# Reading a Nanobody Interface on a Carrier Domain

A methionine projects from a helix of the target, a carrier domain-containing protein from Streptomycetaceae. Its flexible, oily side chain lies in a hydrophobic patch bordered by charged and polar residues, and this is the site the nanobody is modelled to cover.

Target sequence: MNGRELLAQCVSAPGVLDSLTDDQDLREAGLNSGEIVLAVMRLEERLGRALDDDEIASVTTIAGIDALLRPAGGPTADTQDAA

Starting nanobody: QVQLQESGGGLVQPGSSLRLSCAASGFTSPPDEEHWVRQAPGKGPEWVSSIEIRSGTTNYATSVKGRFSISRDNPSKTLYLQMNSLRPEDSAVYYCAAVLLELRGGELHIKVYRGQGTQVTVSS

The two are predicted to dock like this:
């Protein structure tokens, strides 16, 4: 499951996601913060743990959600996989 | 430190009313928004309602519009959800959540806190 699929379960009008880029701020694009709260709760269910403040702060873009859904262990995962 | 404590849940008959409360403590600054979300057994969480603390602006999910009313007593920092015309499908654990919007370096960051929930059961 990726960030767009997760958000489609959180928004009342999933078509709003079709016009978004991965780096666009979700609230500026029309998602309300209630939809963001649902995304946090679904992420916590998926990950089996609570999100910390920095992780919650990244739930404002599709890219941030995608990064949280990746199985890698941190922000340097791309560096570790450079081989 | 930050705590949200829900109360007021219970077992009621269809058509009844119930008022949930959520007491907030440990915040160093007031939240920007407060929300009610609910989760029935075996289902994903569902957003119910929100209030913007400063403006008093309220919003509702279509499934509860006209039946539920959100309010907040700002001096006591207590959030309420008045639930009227309750139905069996309203049965769930109800959580309150607080949202803080923080501007850091010109970017808007979000913090979310939620309580442990209060059970509402609507059974005929």
């Amino acid at each position: 499951m990726n960030g767009r699929e997760l958000l489609a379960q959180c928004v009342s009008a999933p078509g709003v996601l079709d016009s978004l880029t991965d780096d666009q701020d979700l609230r500026e694009a029309g998602l309300n913060s209630g939809e963001i709260v649902l995304a946090v709760m679904r992420l916590e269910e998926r990950l089996g743990r609570a999100l910390d403040d920095d992780e919650i702060a990244s739930v404002t873009t599709i890219a941030g959600i995608d990064a949280l859904l990746r199985p890698a262990g941190g922000p340097t995962a791309d560096t570790q996989d450079a081989a | 430190q930050v705590q949200l404590q829900e109360s007021g849940g219970g077992l009621v008959q269809p058509g009844s009313s119930l008022r949930l409360s959520c007491a907030a403590s440990g915040f160093t600054s007031p939240p920007d928004e407060e929300h009610w979300v609910r989760q029935a057994p075996g289902k994903g969480p569902e957003w119910v309602s929100s209030i913007e603390i400063r403006s008093g602006t309220t919003n509702y999910a279509t499934s509860v519009k006209g039946r539920f009313s959100i309010s907040r007593d700002n001096p006591s920092k207590t959030l309420y959800l008045q639930m009227n015309s309750l139905r069996p499908e309203d049965s769930a654990v109800y959580y309150c959540a607080a949202v803080l919007l923080e501007l850091r370096g010109g970017e808007l960051h979000i913090k979310v806190y939620r309580g442990q929930g209060t059970q509402v059961t609507v059974s005929s």

Numbering is sequential along each chain and follows no antibody scheme. All structures and outcomes here come from computation, and none was measured in the laboratory.

In the starting model, the methionine, target M41, meets the binder's framework residues V37, P45, Y95 and R114. The binder's CDR1 loop lies over target S33, while CDR3 reaches target R27, I56 and T60, among others. Each mutant is built on the incumbent, the best design so far, and is compared with it.

## H35Y and I110F

Q: Binder H35 in CDR1 rests against target S33, and binder I110 in CDR3 against target I36 and T60. What happens when they become tyrosine and phenylalanine?

A: The mutant underperforms in silico and is set aside. It cannot be placed reliably on the target, so there are no new contacts to read. Crowding is plausible, but this pair alone cannot assign the blame.

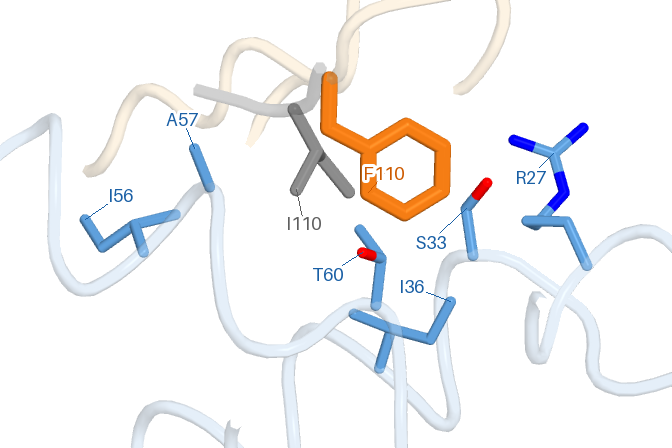
Binder I110F, with the old side chain in gray, the new one in orange, and target residues including I36 and T60 in blue. The close-ups each come from a single predicted structure, whose polar contacts are dashed; a bond that most other predictions lack is treated as absent in the text.

## V99K

Q: Binder V99 in CDR3 only grazes target S33 and V37. How does lysine fare there?

A: It is predicted to bind worse, and valine stays. No dependable binding arrangement emerges, perhaps because a long, positive side chain is hard to accommodate so close to the target helix.

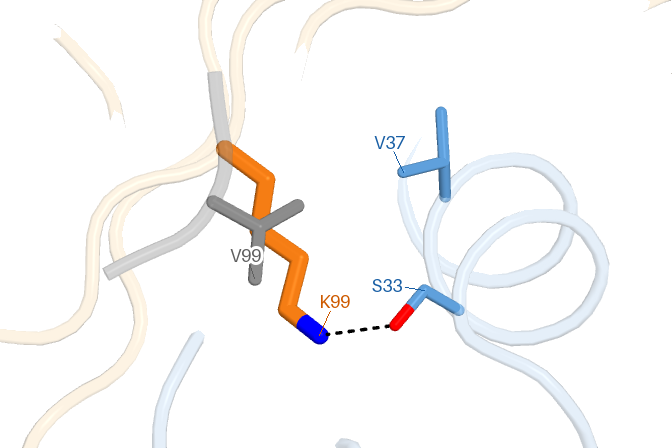
Binder V99K beside target S33 and V37.

## H35Y

Q: What if binder H35, lying against target S33, becomes tyrosine with no other mutation?

A: The mutation is computed to be unfavorable, and the start remains the incumbent. Again the complex is too uncertain to interpret. Tyrosine, possibly too bulky here, is enough to cause that, which leaves the effect of I110F unknown.

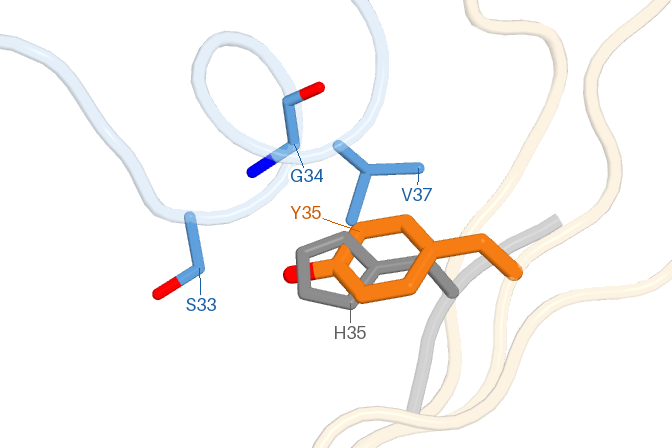
Binder H35Y beside target S33, G34 and V37.

## L108E and I110L

Q: In CDR3, binder L108 has no lasting contact with the target, while I110 touches target I36 and T60. What do glutamate at 108 and leucine at 110 do together?

A: This mutant outperforms the start in silico and becomes the incumbent. E108 has no regular partner either, and L110 keeps target T60 but leaves I36. Nearby, binder K111 gains a salt bridge to target D53. The loop may have settled differently, though neither mutation can be credited alone.

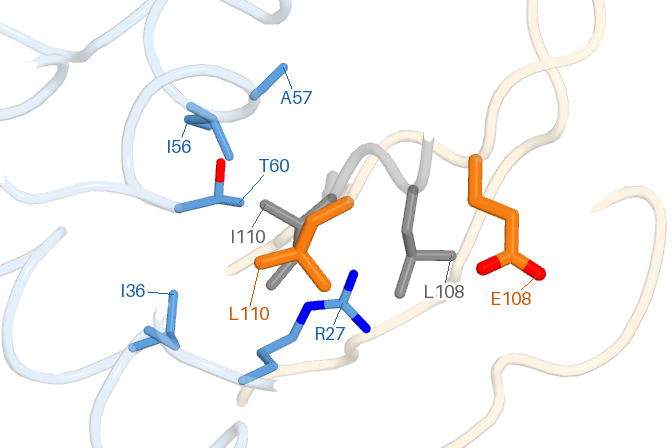
Binder L108E and I110L with target R27, I36, I56, A57 and T60.

## H109I

Q: Binder H109 in CDR3 makes no persistent contact with the target. Does isoleucine change anything?

A: The mutant is expected to be a stronger binder, so I109 is carried forward. It merely brushes target A57, too little contact to explain the gain.

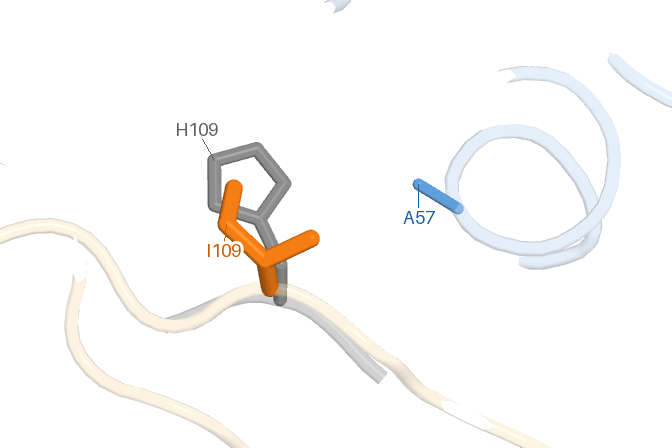
Binder H109I beside target A57.

## K111F

Q: Binder K111 in CDR3 pairs its positive charge with target D53. What follows when phenylalanine replaces it?

A: Predicted binding is worse, and lysine is kept. The ring lies against target D53, I56 and A57 but cannot form a salt bridge. Binder E108 gains one with target R27, while binder H35 loses a hydrogen bond to target S33 and binder L110 moves from target T60 to R27. The new contacts apparently do not repay the losses.

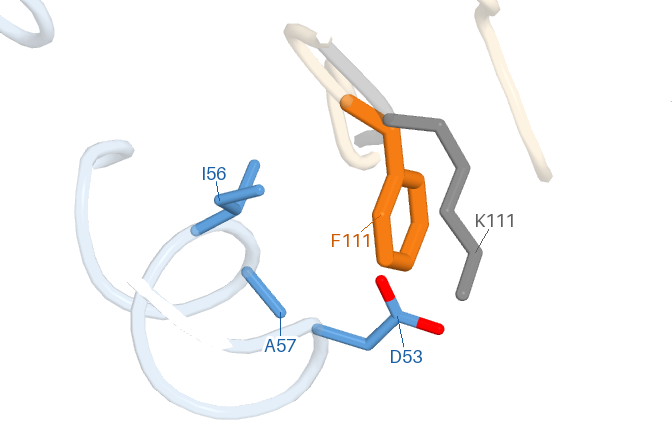
Binder K111F beside target D53, I56 and A57.

## V99D

Q: In the incumbent, binder V99 sits against target S33. How does aspartate compare?

A: The two are about level in silico, so valine remains. D99 hydrogen-bonds to target S33, while binder A97 loses contact with target V37, and these effects may cancel. Lysine's trouble at this position was therefore probably its length or the sign of its charge.

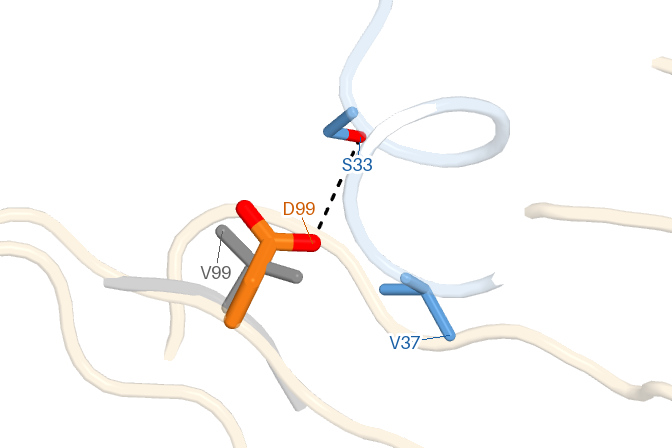
Binder V99D beside target S33 and V37.

## R104I

Q: Binder R104 in CDR3 has no consistent partner on the target. What does trading it for isoleucine do?

A: Computed binding is essentially unchanged, and the incumbent stands. Isoleucine finds no partner either, suggesting that this position lies outside the working interface.

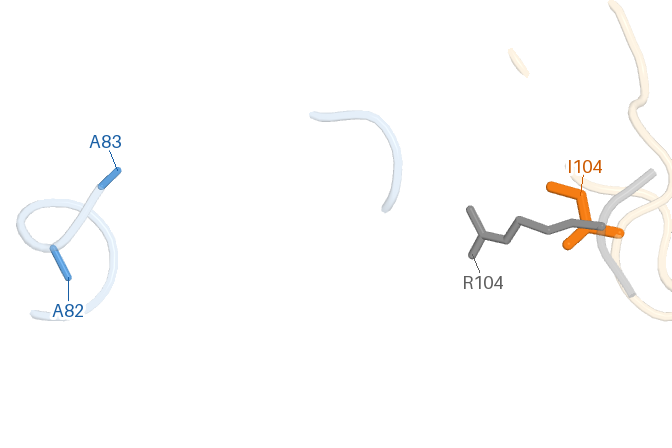
Binder R104I with target A82 and A83.

## L101Q

Q: Binder L101 in CDR3 leans on target R27. What happens with glutamine, similar in size but polar?

A: The mutation is computed to be roughly neutral and is not kept. Q101 only skims the arginine, so leucine's contact was probably worth little.

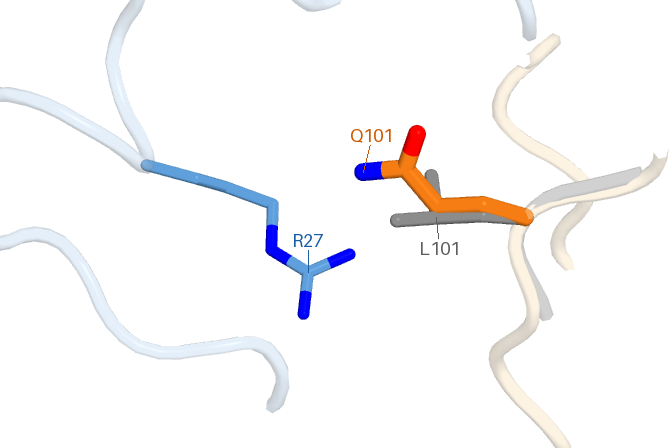
Binder L101Q beside target R27.

## K111L

Q: Suppose binder K111, the salt-bridge partner of target D53, becomes leucine. Which way does the prediction move?

A: The mutant is expected to be a weaker binder and is dropped. L111 makes only glancing contact with target D53, I56 and A57, and binder L110 exchanges target T60 for R27 and I36. As with phenylalanine, the lost charge pair and the shift next door are likely costs.

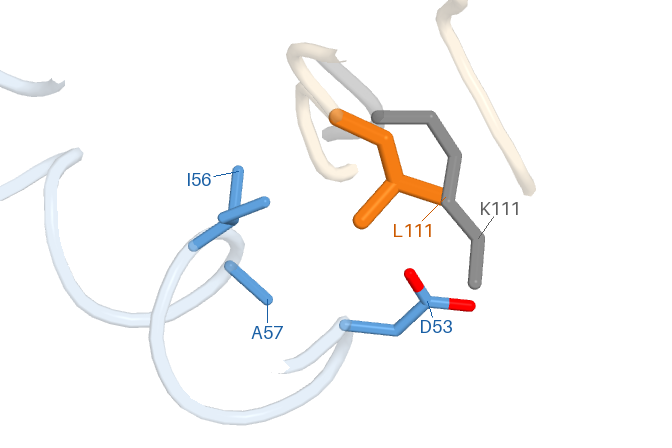
Binder K111L beside target D53, I56 and A57.

## L101I and K111V

Q: Binder L101 touches target R27, and binder K111 bridges to target D53. What if both become beta-branched, as isoleucine and valine?

A: The pair underperforms in silico by a wide margin, leaving the incumbent in place. Each new residue scarcely reaches the old partner. Despite a new salt bridge from binder E108 to target R27, the binder loses H35's hydrogen bond to target S33 and L110's contact with target T60. This resembles the other K111 replacements, but the share due to L101I cannot be separated.

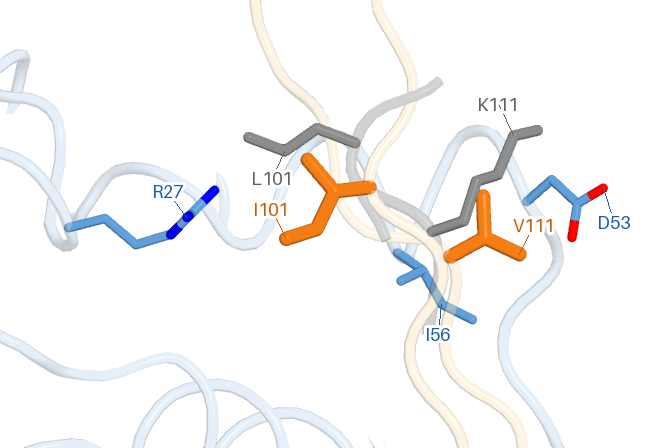
Binder L101I and K111V with target R27, D53 and I56.

## H35N

Q: Binder H35 both touches and hydrogen-bonds to target S33. How does the smaller asparagine do?

A: It is predicted to bind about equally well, and histidine stays. N35 keeps the hydrogen bond and adds one to the backbone of target G34, while binder Q39 loses its bond to target E45. Set beside tyrosine, this suggests that a compact polar residue suits the position.

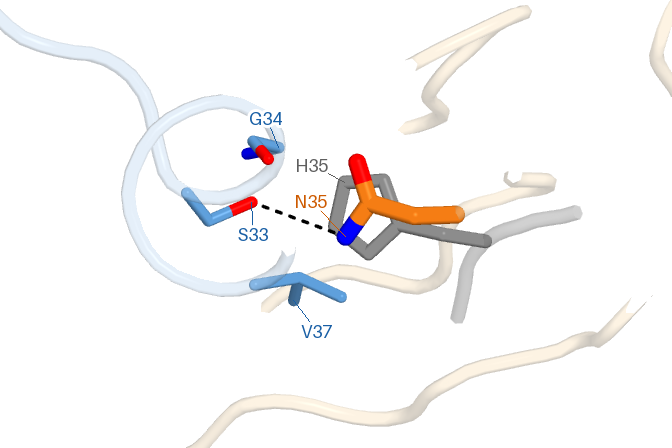
Binder H35N beside target S33, G34 and V37.

## L101W

Q: Binder L101 still rests on target R27. What does tryptophan do in its place?

A: The mutation is computed to be favorable and joins the incumbent. W101 spans target R27 and T60, and its broad ring, a type that often stacks with arginine, probably covers surface that leucine cannot reach. Binder E108 gains a salt bridge to target R27, and binder L110 adds target I56 and V59. The bridge from binder K111 to target D53 disappears, so its loss can evidently be outweighed.

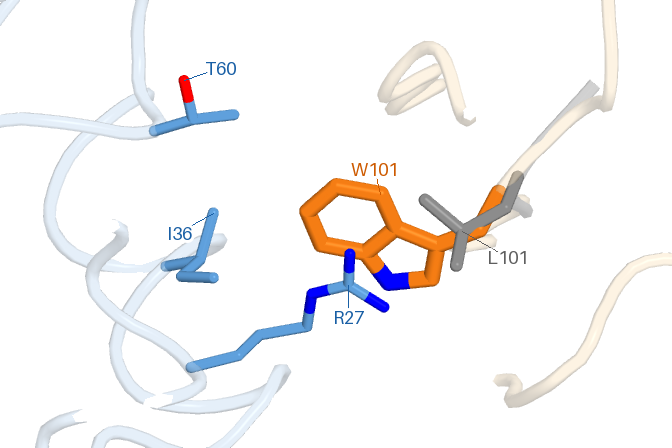
Binder L101W beside target R27, I36 and T60.

## H35N alongside W101

Q: With W101 present, binder H35 retains its contact and hydrogen bond with target S33. Does asparagine behave differently now?

A: Once more the computed result is close to a tie, and H35 is retained. N35 preserves the bond to target S33, which may be this position's main job.

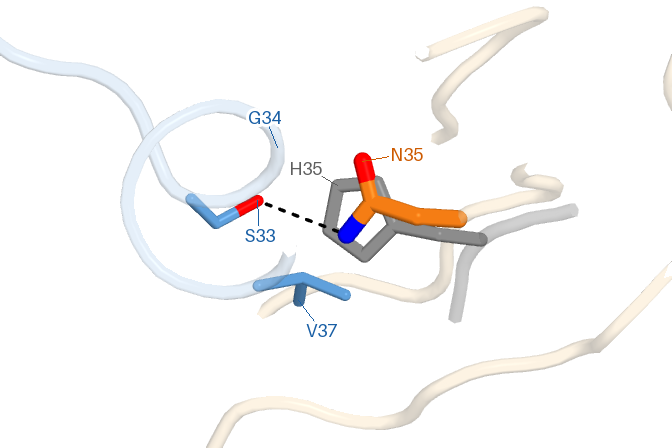
Binder H35N with target S33, G34 and V37.

## E108R

Q: Binder E108 now forms a salt bridge with target R27. What comes of reversing its charge with arginine?

A: A weaker binder is expected, so glutamate stays. R108 holds no stable contact with the target. The lost bridge is the likely cause, perhaps compounded by repulsion between the arginines.

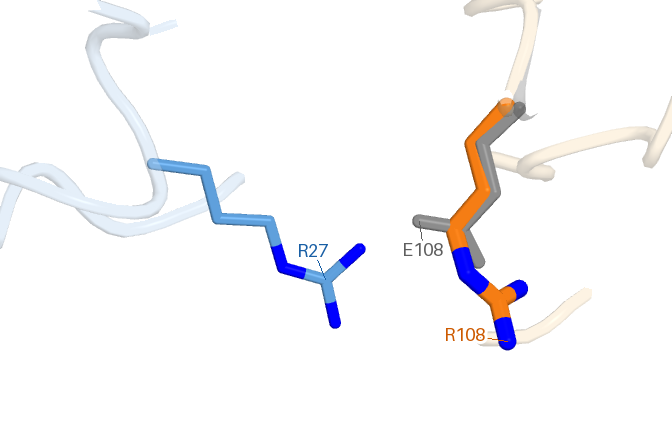
Binder E108R with target R27.

## L110W and K111L

Q: Binder L110 nestles against target I56, V59 and T60, while binder K111 now just grazes target D53 and I56. How do tryptophan at 110 and leucine at 111 fare?

A: This mutant is predicted to bind far worse and is discarded. W110 spreads over target R27, L31, N32, S33, I36 and T60, and L111 meets target A57. Binder W101 loses target T60, suggesting that the tryptophans compete for room. K111L was unfavorable in an earlier background, however, so both mutations may contribute.

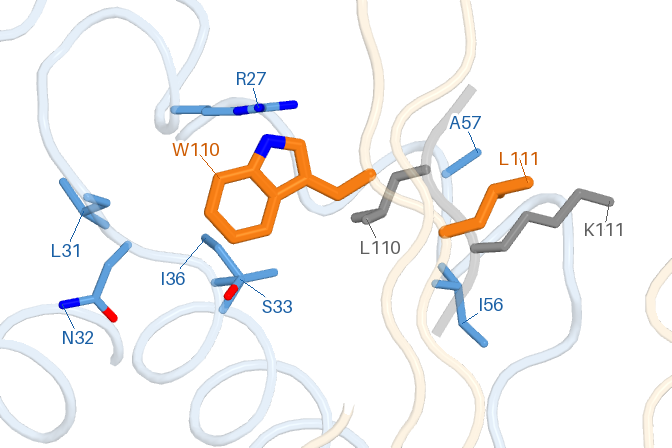
Binder L110W and K111L with target residues including R27, S33, I36 and A57.

## V112L

Q: Binder V112 in CDR3 contacts target I56. What does leucine, one carbon larger, do?

A: It underperforms in silico, and valine is kept. L112 lies against target V37 and V40 instead of I56, and binder L110 loses target V59. The longer side chain may push this stretch of the loop out of position.

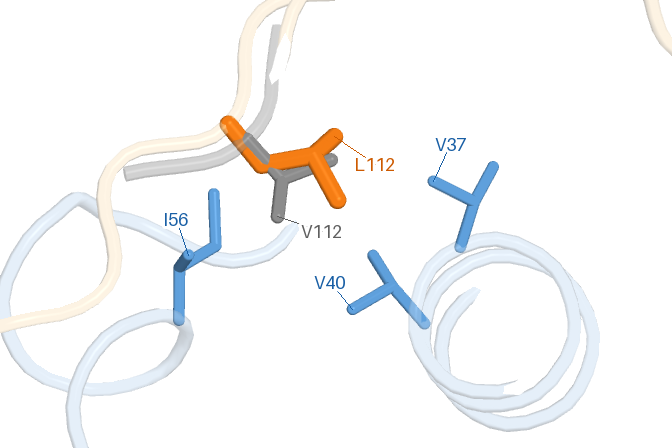
Binder V112L beside target V37, V40 and I56.

## W101T

Q: Binder W101 covers target R27 and T60. How does the small, polar threonine compare?

A: The mutation is computed to be unfavorable, so tryptophan remains. T101 hydrogen-bonds to target R27, but binder E108 loses its salt bridge and binder L110 loses target I56 and V59. Those contacts arrived with tryptophan and leave with it, suggesting that the ring helps to position its neighbors.

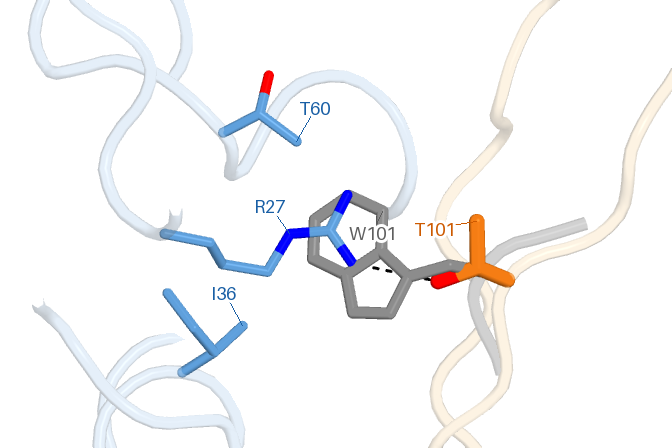
Binder W101T beside target R27, I36 and T60.

## The design with L101W, L108E, H109I and I110L

The last incumbent is the best design overall and is predicted to bind far better than the start. Its interface is modelled with confidence, and all its mutations lie in CDR3.

Final nanobody: QVQLQESGGGLVQPGSSLRLSCAASGFTSPPDEEHWVRQAPGKGPEWVSSIEIRSGTTNYATSVKGRFSISRDNPSKTLYLQMNSLRPEDSAVYYCAAVLWELRGGEEILKVYRGQGTQVTVSS

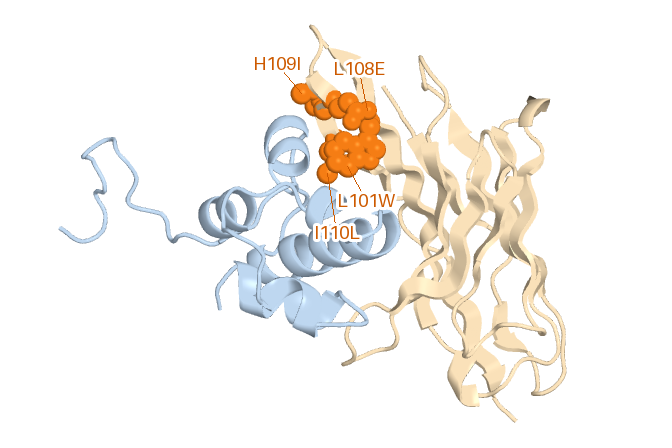
The whole final complex, with the target in pale blue, the binder in pale orange, and side chains that differ from the start as orange spheres.

## What this target wants from a binder

The predictions favor a large aromatic at binder 101, covering target R27 and T60, with an acidic residue at 108 to pair with the same arginine. Modest aliphatic side chains suit the adjoining patch: leucine at binder 110 against target I56, V59 and T60, and valine at 112 against target I56. Isoleucine is preferred to histidine at binder 109, for reasons the contacts leave open. Near target S33, binder 35 accepts histidine or asparagine, and binder 99 accepts valine or aspartate.

The framework supplies much of the remaining modelled interface, though no mutant tests it. Binder V37, P45, W47 and Y95 form a hydrophobic face over target L38 and M41, and binder R114 touches M41 while pairing with target E44.

The predictions disfavor tyrosine at binder 35, lysine at 99, arginine at 108, leucine at 112, and tryptophan at 110 combined with leucine at 111. They also favor keeping binder K111 over hydrophobic replacements, at least where it pairs with target D53. Added bulk is favored only where there seems to be room for it, and touching more of the target does not by itself improve predicted binding.